Target, thioredoxin from a PVC-group bacterium: MPGRIQEAGANEFDSIVASGVVLVDFWAQWCGPCLMQIPILEKVAQKWGDRVKFVKVNVDQNTSIAARHGIRSIPILLLYKDGRVVRQLVGVQSETALDSVLEAVTAAGS
Starting design, an antibody Fv with heavy and light variable domains: VH: EVKLEESGGGLVQPGGSMKLSCVASGFTSSDYHMNWVRQSPEKGLEWVAEIKLLTTRGVTYYAESVKGRFTISSDKSKRSVYLQMNNLRAEDTGIYFCSLRLKLSFYWGQGTLVTVSS VL: QAVVTQESALTTSPGETVTLTCRSSTGADGNEGFDNWVQEKPDHLFTGLIGGTSYRVPGVPARFSGSLIGDKAALTITGAQTDDEAIYFCALKTVTSTVFGGGTKLTVL

The two are predicted to dock like this:
């Protein structure tokens, strides 16, 4: 089951992020650091895939989603909990940094 | 071999208009980005405009200094990009380069000189 | 708008390793956007070297490499050659814009 990271577009984005814990990766093919982030996210997704949805949004293909979130620099990760953004992570994130954030968000009852 | 050829530069009076063209060749991708960049002694290199030519649509962006005066457009069948420049000012003087981005790779043309002078 | 800062000039010798740097005024943690590197030779001959921070454009010699060092982008020339004497510009590309640095004049003596 390679790549638990699903590509999301305008038609399905809102329904995907509406419930549970969802990590959203904003990326583009011209963004070298975004490409470095992908294998890190794949590794984190194998660890957290039962508890967290992993989604990527191409900002060139989905300009409305990017504009709605004010995305001007990438990579940027948005962490949703039950339809609300609870964290914004700017730039490339290490596996350790992602584990810490996901532990905090999934452990919180509120 | 990727090649870019700009044309259309010249002398124009302040308040005038000019249209630049760029023809790109030597690549096969249907998704690519084209940029106009200008160079002047006073400002160095300055990005002017971008058109992102995705499979179905183009998305455009402009430097603040040219919004409302310049329009980037394309003819994908000719692999051409254009820059329509209106209400030109002396500060628009410079060498205008066309630049092509294919994912992580990018290429530059040889430039066309635009002089805005009375 | 962001300001992108580069060294104005650097001098090296053939065979030496030299590193050029590029920093954005708005990239406080070094992760805002990423940098492209372009070489300018006379007469206004621009060659793309590095895209996406570290990707070498096909055909660019292997002595050119790109990286991030803290909050700076870096272009490293390992084993500089006299033909590397040129002006090197970096650019910060974002989703909606590109901002160029002032350029670094590299002299190879």
């Amino acid at each position: 089951m390679p790549g638990r990271i699903q590509e999301a577009g305008a038609n399905e984005f809102d329904s995907i992020v509406a419930s549970g814990v969802v990590l959203v990766d904003f990326w583009a093919q011209w963004c070298g650091p975004c490409l470095m982030q992908i294998p890190i996210l794949e590794k984190v997704a194998q660890k957290w895939g039962d508890r967290v949805k992993f989604v990527k949004v191409n900002v060139d293909q989905n300009t409305s989603i990017a504009a709605r979130h004010g995305i001007r620099s990438i990579p940027i990760l948005l962490l949703y909990k039950d339809g609300r953004v609870v964290r914004q992570l700017v730039g490339v994130q290490s596996e350790t940094a992602l584990d810490s954030v996901l532990e905090a968000v999934t452990a919180a009852g509120s | 071999e990727v090649k870019l050829e700009e044309s259309g530069g010249g002398l124009v009076q302040p308040g005038g208009s000019m249209k630049l063209s760029c023809v790109a060749s030597g690549f096969t991708s249907s998704d690519y980005h084209m940029n106009w960049v200008r160079q002047s002694p006073e400002k160095g290199l300055e990005w002017v405009a971008e058109i992102k030519l995705l499979t179905t649509r183009g998305v455009t962006y402009y430097a603040e200094s040219v919004k409302g005066r310049f329009t980037i457009s394309s003819d994908k069948s000719k692999r051409s990009v254009y820059l329509q420049m209106n209400n030109l000012r002396a500060e628009d003087t410079g060498i205008y380069f066309c630049s092509l981005r294919l994912k992580l790779s990018f290429y530059w043309g040889q430039g066309t000189l635009v002089t805005v002078s009375s | 708008q962001a300001v992108v800062t580069q060294e104005s000039a650097l001098t090296t010798s053939p065979g030496e390793t030299v590193t050029l740097t590029c920093r954005s005024s708005t990239g406080a943690d070094g992760n805002e956007g990423f940098d492209n590197w372009v070489q300018e030779k006379p007469d206004h001959l621009f060659t793309g070297l590095i895209g996406g921070t570290s990707y070498r454009v096909p055909g660019v010699p292997a002595r050119f490499s790109g990286s991030l060092i803290g909050d700076k982008a870096a272009l490293t020339i390992t084993g500089a050659q006299t033909d590397d004497e040129a002006i090197y510009f970096c650019a910060l590309k974002t989703v909606t814009s590109t901002v160029f640095g002032g350029g670094t004049k590299l002299t190879v003596l």

The prefixes H: and L: mark the binder's heavy and light chains; residue names without a prefix belong to the target. Numbering runs sequentially along each chain, so it is not a standard antibody scheme. Thioredoxin is a small redox protein whose Cys-Gly-Pro-Cys motif does its chemistry, and the modelled site covers part of that motif.

In the starting model, CDR-H2 sits over Asp60 and Thr63: H:Lys52 forms a salt bridge with Asp60, H:Leu54 rests against the same residue, and H:Val59 covers Thr63. CDR-H3 brings H:Arg101 to Trp30, H:Lys103 to Gln29, and H:Leu104 to Trp30 and Leu35. On the light chain, L:Phe34 covers Trp30, Cys31 and Pro33, L:Thr53 meets Pro33, L:Asn31 meets Gly91, and L:Glu32 meets Ser73. L:Lys93 lies on Trp30, while L:Val95 reaches Val59, Ile71, Arg72 and Ile74 and pairs backbone to backbone with Arg72.

No structure or outcome here is measured: a model predicts each complex, and the effect of each change is inferred from how that model judges the interface. Each candidate is compared with the reference, the best design so far.

Problem: The first candidate is H:Gly58Asp + L:Asp29Val. One change adds a negative charge in CDR-H2, and the other removes one from CDR-L1. What happens?

Solution: Predicted affinity holds level, and the reference stays. Neither position has a steady target contact before or after, which fits the flat result. L:Asn31 loses its contact with Gly91, at no visible cost.

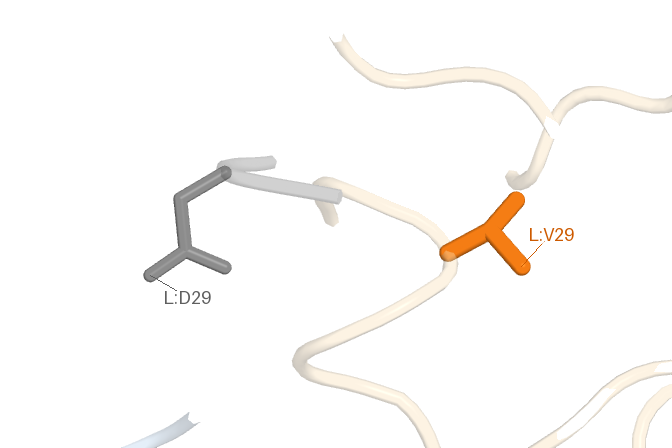
Close-up of L:Asp29Val, old side chain gray and new one orange, with the old binder laid onto the new pose; target residues would be blue, but none is close enough to be drawn. These views use one predicted model apiece and draw its polar contacts as dashes; the text goes by what most predictions agree on, which may be fewer bonds.

Problem: H:His33Tyr + L:Gly52Met enlarges one side chain in CDR-H1 and adds a long one in CDR-L2, where glycine has none. Does the site accept them?

Solution: Predicted affinity falls sharply, so neither change is kept. In the reference, H:His33 grazes Trp30 and Asp60, and L:Gly52 grazes Trp30, Gly32 and Pro33. The new interface is modelled too uncertainly to read contacts. Added bulk may be the trouble, but the pair doesn't show which change is responsible.

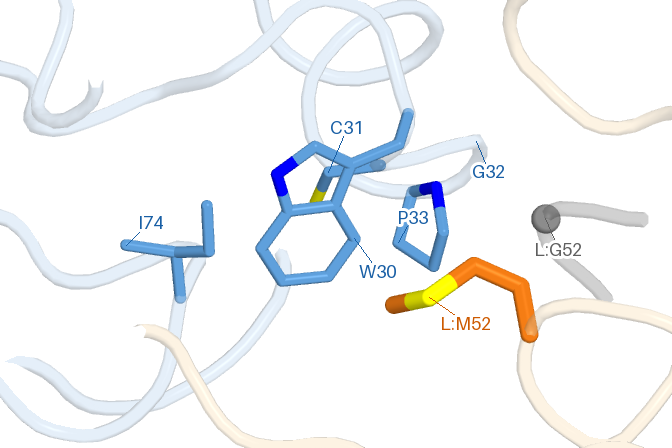
Close-up of L:Gly52Met with target residues Trp30, Cys31, Gly32, Pro33 and Ile74.

Problem: H:Lys103Leu swaps a charged CDR-H3 side chain for a greasy one. Is the charge needed?

Solution: Predicted affinity drops a long way, and the reference keeps its lysine. H:Lys103 lies against Gln29; with leucine, the model no longer settles on a trustworthy interface. A likely reason is that polar Gln29 suits a charged partner better than a hydrophobic one.

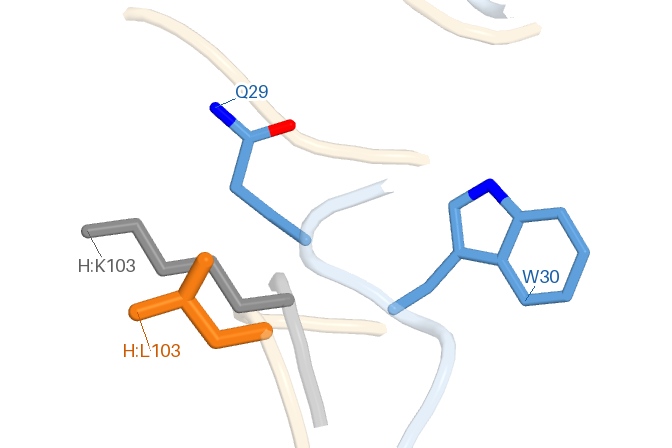
Close-up of H:Lys103Leu with target residues Gln29 and Trp30.

Problem: H:Lys103Trp + L:Phe34Ile puts a large aromatic in CDR-H3 and trades an aromatic for a branched aliphatic in CDR-L1. Which way does it go?

Solution: A sharp fall in predicted affinity; the reference is unchanged. H:Lys103 starts on Gln29, and L:Phe34 on Trp30, Cys31 and Pro33, but the candidate's own contacts are too uncertain to interpret. Losing the lysine's charge may again matter, though the two changes can't be separated.

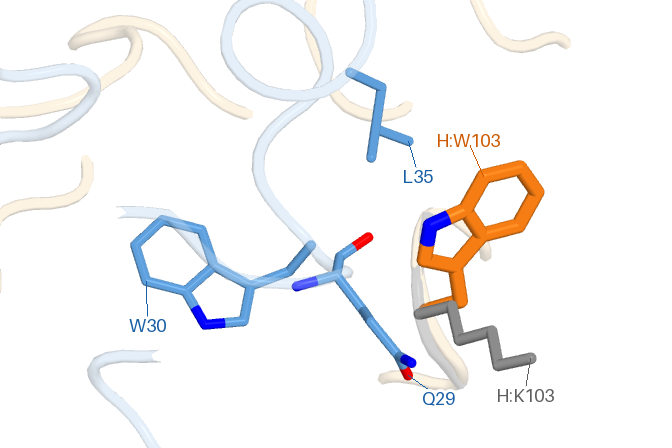
Close-up of H:Lys103Trp, laid onto the earlier design's pose, with target residues Gln29, Trp30 and Leu35.

Problem: L:Glu32Val replaces a negative side chain in CDR-L1 with a small hydrophobic one. Gain or loss?

Solution: Predicted affinity rises, and the change is carried forward. Glutamate meets only Ser73; valine keeps that contact and adds Val90. Two hydrophobic valines plausibly suit each other better than a charge would. L:Asn31 loses Gly91 along the way.

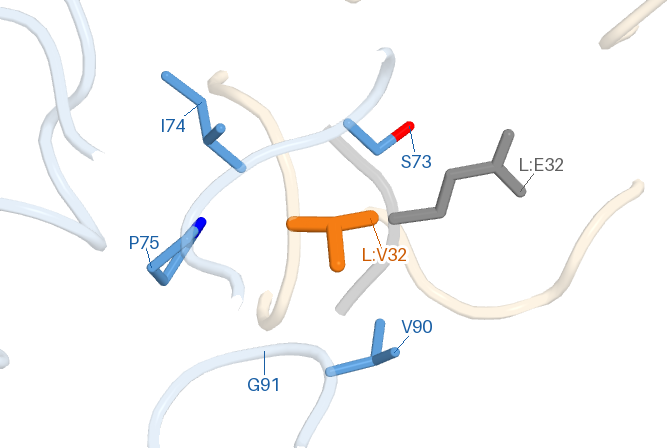
Close-up of L:Glu32Val with target residues Ser73, Ile74, Pro75, Val90 and Gly91.

Problem: With L:Val32 now in the reference, H:Lys52Glu + L:Gly30Ala reverses a charge in CDR-H2 and adds a methyl group in CDR-L1. What follows?

Solution: Predicted affinity falls steeply, and both changes are dropped. H:Lys52 holds its salt bridge to Asp60, while L:Gly30 only brushes Pro33. No reliable contacts can be read for the candidate. Glutamate would bring like charge toward Asp60, a probable cause, although the alanine is never separated from it.

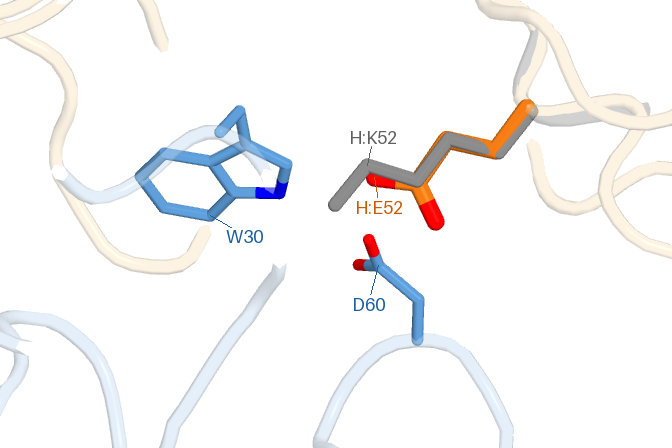
Close-up of H:Lys52Glu, laid onto the earlier design's pose, with target residues Trp30 and Asp60.

Problem: L:Phe34Val trims a large aromatic in CDR-L1 to a small aliphatic. Does less surface mean less binding?

Solution: Predicted affinity rises sharply, and valine joins the reference. Both side chains rest on Trp30 and Cys31, so the direct contacts barely differ. Nearby, L:Thr53 gains Pro33 while L:Val95 gives up Ile74. The smaller side chain may let its neighbors sit better.

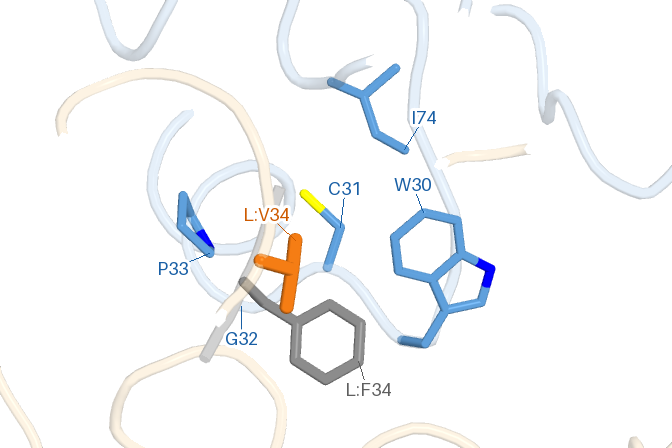
Close-up of L:Phe34Val with target residues Trp30, Cys31, Gly32, Pro33 and Ile74.

Problem: H:Thr56Ser + H:Arg57Lys makes two conservative changes in CDR-H2, one losing a methyl group and one keeping its positive charge. Is there an effect?

Solution: None to speak of: predicted affinity stays about where it was, and the reference stands. Neither original residue has a steady contact. H:Ser56 has none either, and H:Lys57 just grazes Gln61. Such similar chemistry gives little reason to expect a shift.

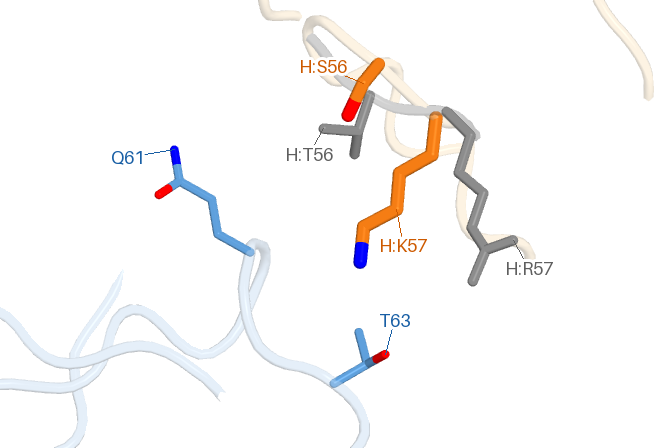
Close-up of H:Arg57Lys and H:Thr56Ser with target residues Gln61 and Thr63.

Problem: H:Arg57Lys now comes alone, with H:Thr56 left in place. Does the result differ?

Solution: Predicted affinity is again about the same, and the change is not adopted. Arginine makes no steady contact, whereas the lysine side chain hydrogen-bonds to the backbone of Gln61. That added bond brings no visible gain by itself, perhaps because the positive charge is there either way.

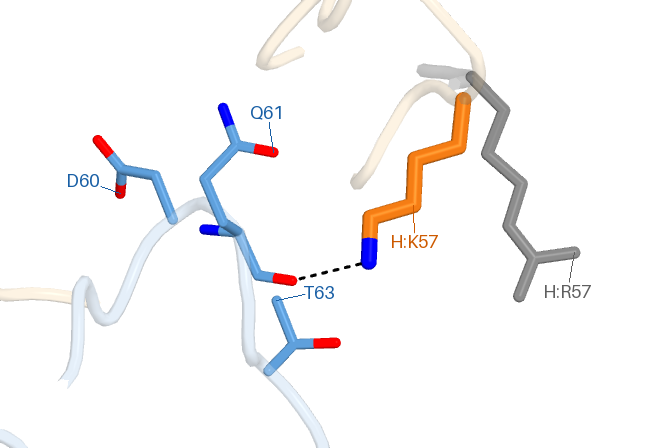
Close-up of H:Arg57Lys with target residues Asp60, Gln61 and Thr63.

Problem: L:Asp29Val returns without its earlier partner, on a reference that now has L:Val32 and L:Val34. Does the CDR-L1 charge matter here?

Solution: Predicted affinity falls sharply, and aspartate stays. Neither residue steadily touches the target, yet L:Thr53 loses Pro33. The contacts don't explain so large a drop, nor why the same change is neutral beside H:Gly58Asp in the starting design.

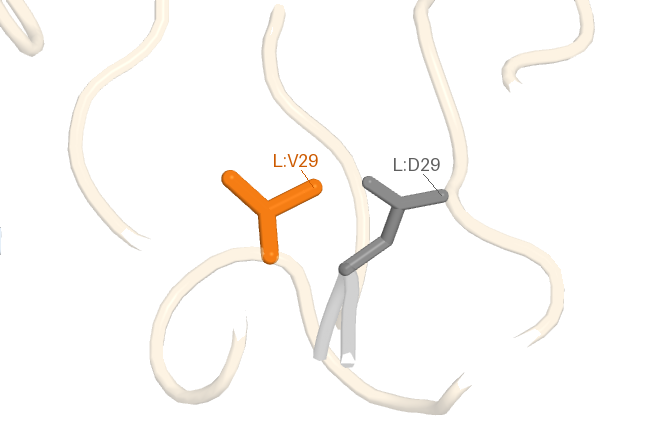
Close-up of L:Asp29Val, with no target residue close enough to be drawn.

Problem: L:Gly52Asn gives CDR-L2 a polar side chain that can hydrogen-bond. Is that useful?

Solution: Predicted affinity falls sharply, and glycine is retained. Glycine only skims Trp30, Gly32 and Pro33. Asparagine rests on Cys31 and Gly32, and its side chain bonds to the backbone of Gly32; L:Val95 also gains Ile74. Against that, H:Leu104 loses Trp30 and Leu35, and L:Thr53 loses Pro33. The extra bulk probably costs more than its own contacts return.

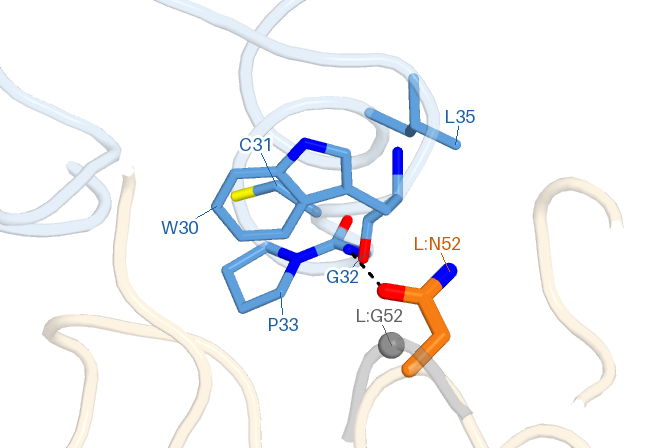
Close-up of L:Gly52Asn with target residues Trp30, Cys31, Gly32, Pro33 and Leu35.

Problem: L:Gly52Ala tries the smallest possible side chain at that spot. Is one methyl group tolerable?

Solution: Predicted affinity again falls a long way, and the reference is unchanged. Alanine sits on Trp30, where glycine makes only light contact, but L:Thr53 loses Pro33. Even this little bulk seems to be too much.

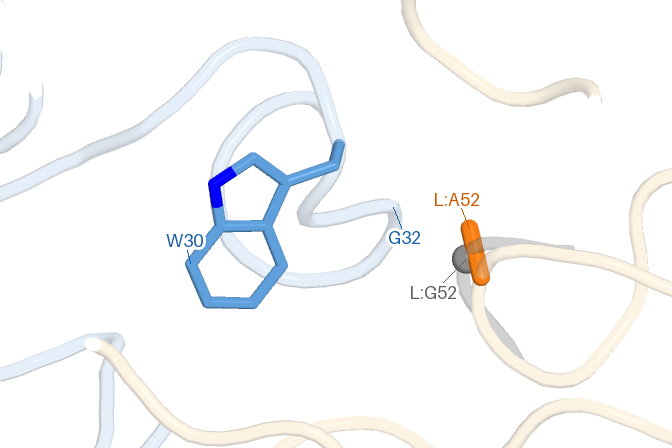
Close-up of L:Gly52Ala with target residues Trp30 and Gly32.

Problem: H:Leu104Phe + L:Thr94His introduces an aromatic ring in each third CDR loop. Does the wider reach help?

Solution: Predicted affinity falls, and the pair is set aside. H:Leu104 covers Trp30 and Leu35; phenylalanine covers those plus Cys31 and Gly32, and L:Tyr55 gains Gly32. L:His94 makes the same faint contacts with Trp30, Arg72 and Ser73 as threonine. More contacts accompany a worse result, which the contacts leave unexplained.

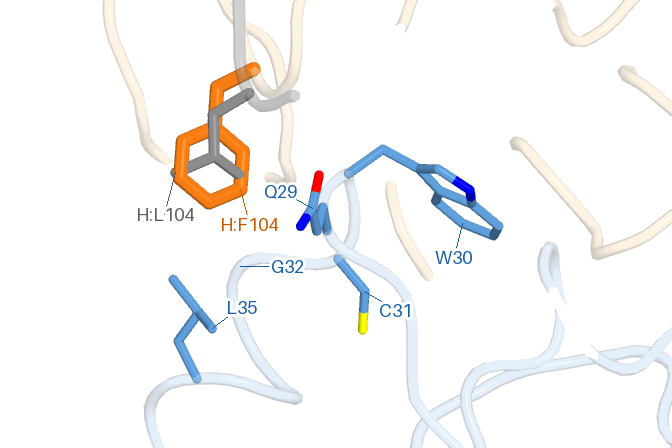
Close-up of H:Leu104Phe with target residues Gln29, Trp30, Cys31, Gly32 and Leu35.

Problem: H:Arg57Lys + L:Asp35Ala combines the CDR-H2 lysine with the loss of a charge in CDR-L1. What does the pair do?

Solution: Predicted affinity rises, and both changes enter the reference. The lysine side chain bonds to the backbone of Gln61, as it does alone; position L:35 has no steady target contact in either form. Since lysine alone is neutral, alanine may contribute, perhaps by removing a charge within the binder, but it is not tested by itself.

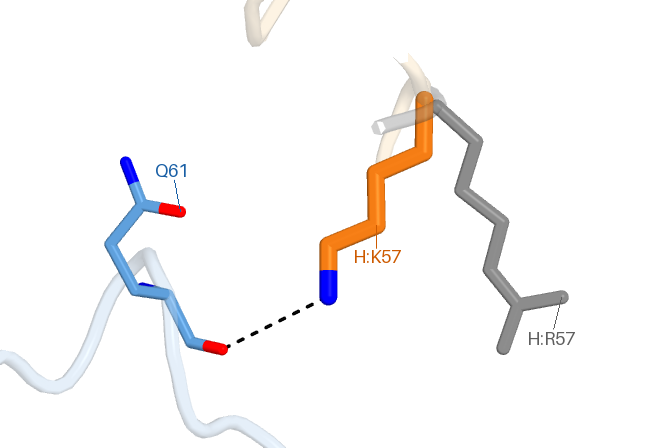
Close-up of H:Arg57Lys with target residue Gln61.

Problem: L:Asn31Phe exchanges a polar CDR-L1 side chain for a large aromatic. Does it find a hold?

Solution: Predicted affinity is essentially unchanged, and asparagine stays. It rests on Val90, while phenylalanine has no steady contact. That one contact therefore appears to add little.

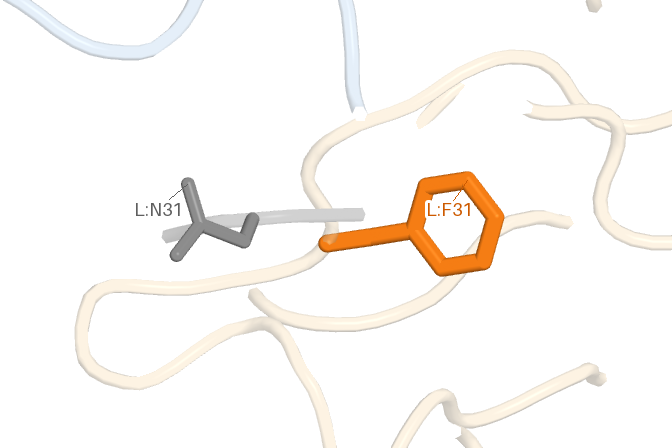
Close-up of L:Asn31Phe, with the old binder laid onto the new pose and no target residue close enough to be drawn.

The reference now standing is the overall best: the starting design with L:Glu32Val + L:Phe34Val + H:Arg57Lys + L:Asp35Ala. Its predicted affinity is far above the start's, and its modelled interface is confident.

Final design: VH: EVKLEESGGGLVQPGGSMKLSCVASGFTSSDYHMNWVRQSPEKGLEWVAEIKLLTTKGVTYYAESVKGRFTISSDKSKRSVYLQMNNLRAEDTGIYFCSLRLKLSFYWGQGTLVTVSS VL: QAVVTQESALTTSPGETVTLTCRSSTGADGNVGVANWVQEKPDHLFTGLIGGTSYRVPGVPARFSGSLIGDKAALTITGAQTDDEAIYFCALKTVTSTVFGGGTKLTVL

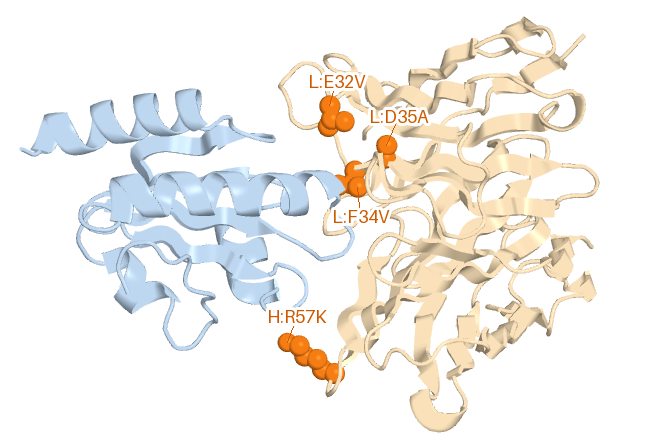
The whole final complex, target pale blue and binder pale orange, with the side chains that differ from the start as orange spheres.

What does this target want from a binder? The predictions favor small hydrophobic side chains in CDR-L1: valine at L:32 beside Ser73 and Val90, and valine at L:34 on Trp30 and Cys31. They favor glycine at L:52, where alanine and asparagine each cost a great deal alone and methionine fails in a pair. They favor lysine at H:103 near Gln29, since leucine alone does badly and tryptophan does too in company.

Other lessons are less certain. Lysine at H:52 matches Asp60's charge, and leucine at H:104 covers Trp30 and Leu35, but their replacements are tried only alongside other changes. Lysine at H:57 is neutral alone and helpful only with L:Ala35. Aspartate at L:29 is the safer choice, though its loss is neutral in one setting. L:Asn31 looks replaceable. Above all, avoid bulk at L:52 and hydrophobic side chains at H:103, and don't assume that more contacts mean stronger predicted binding.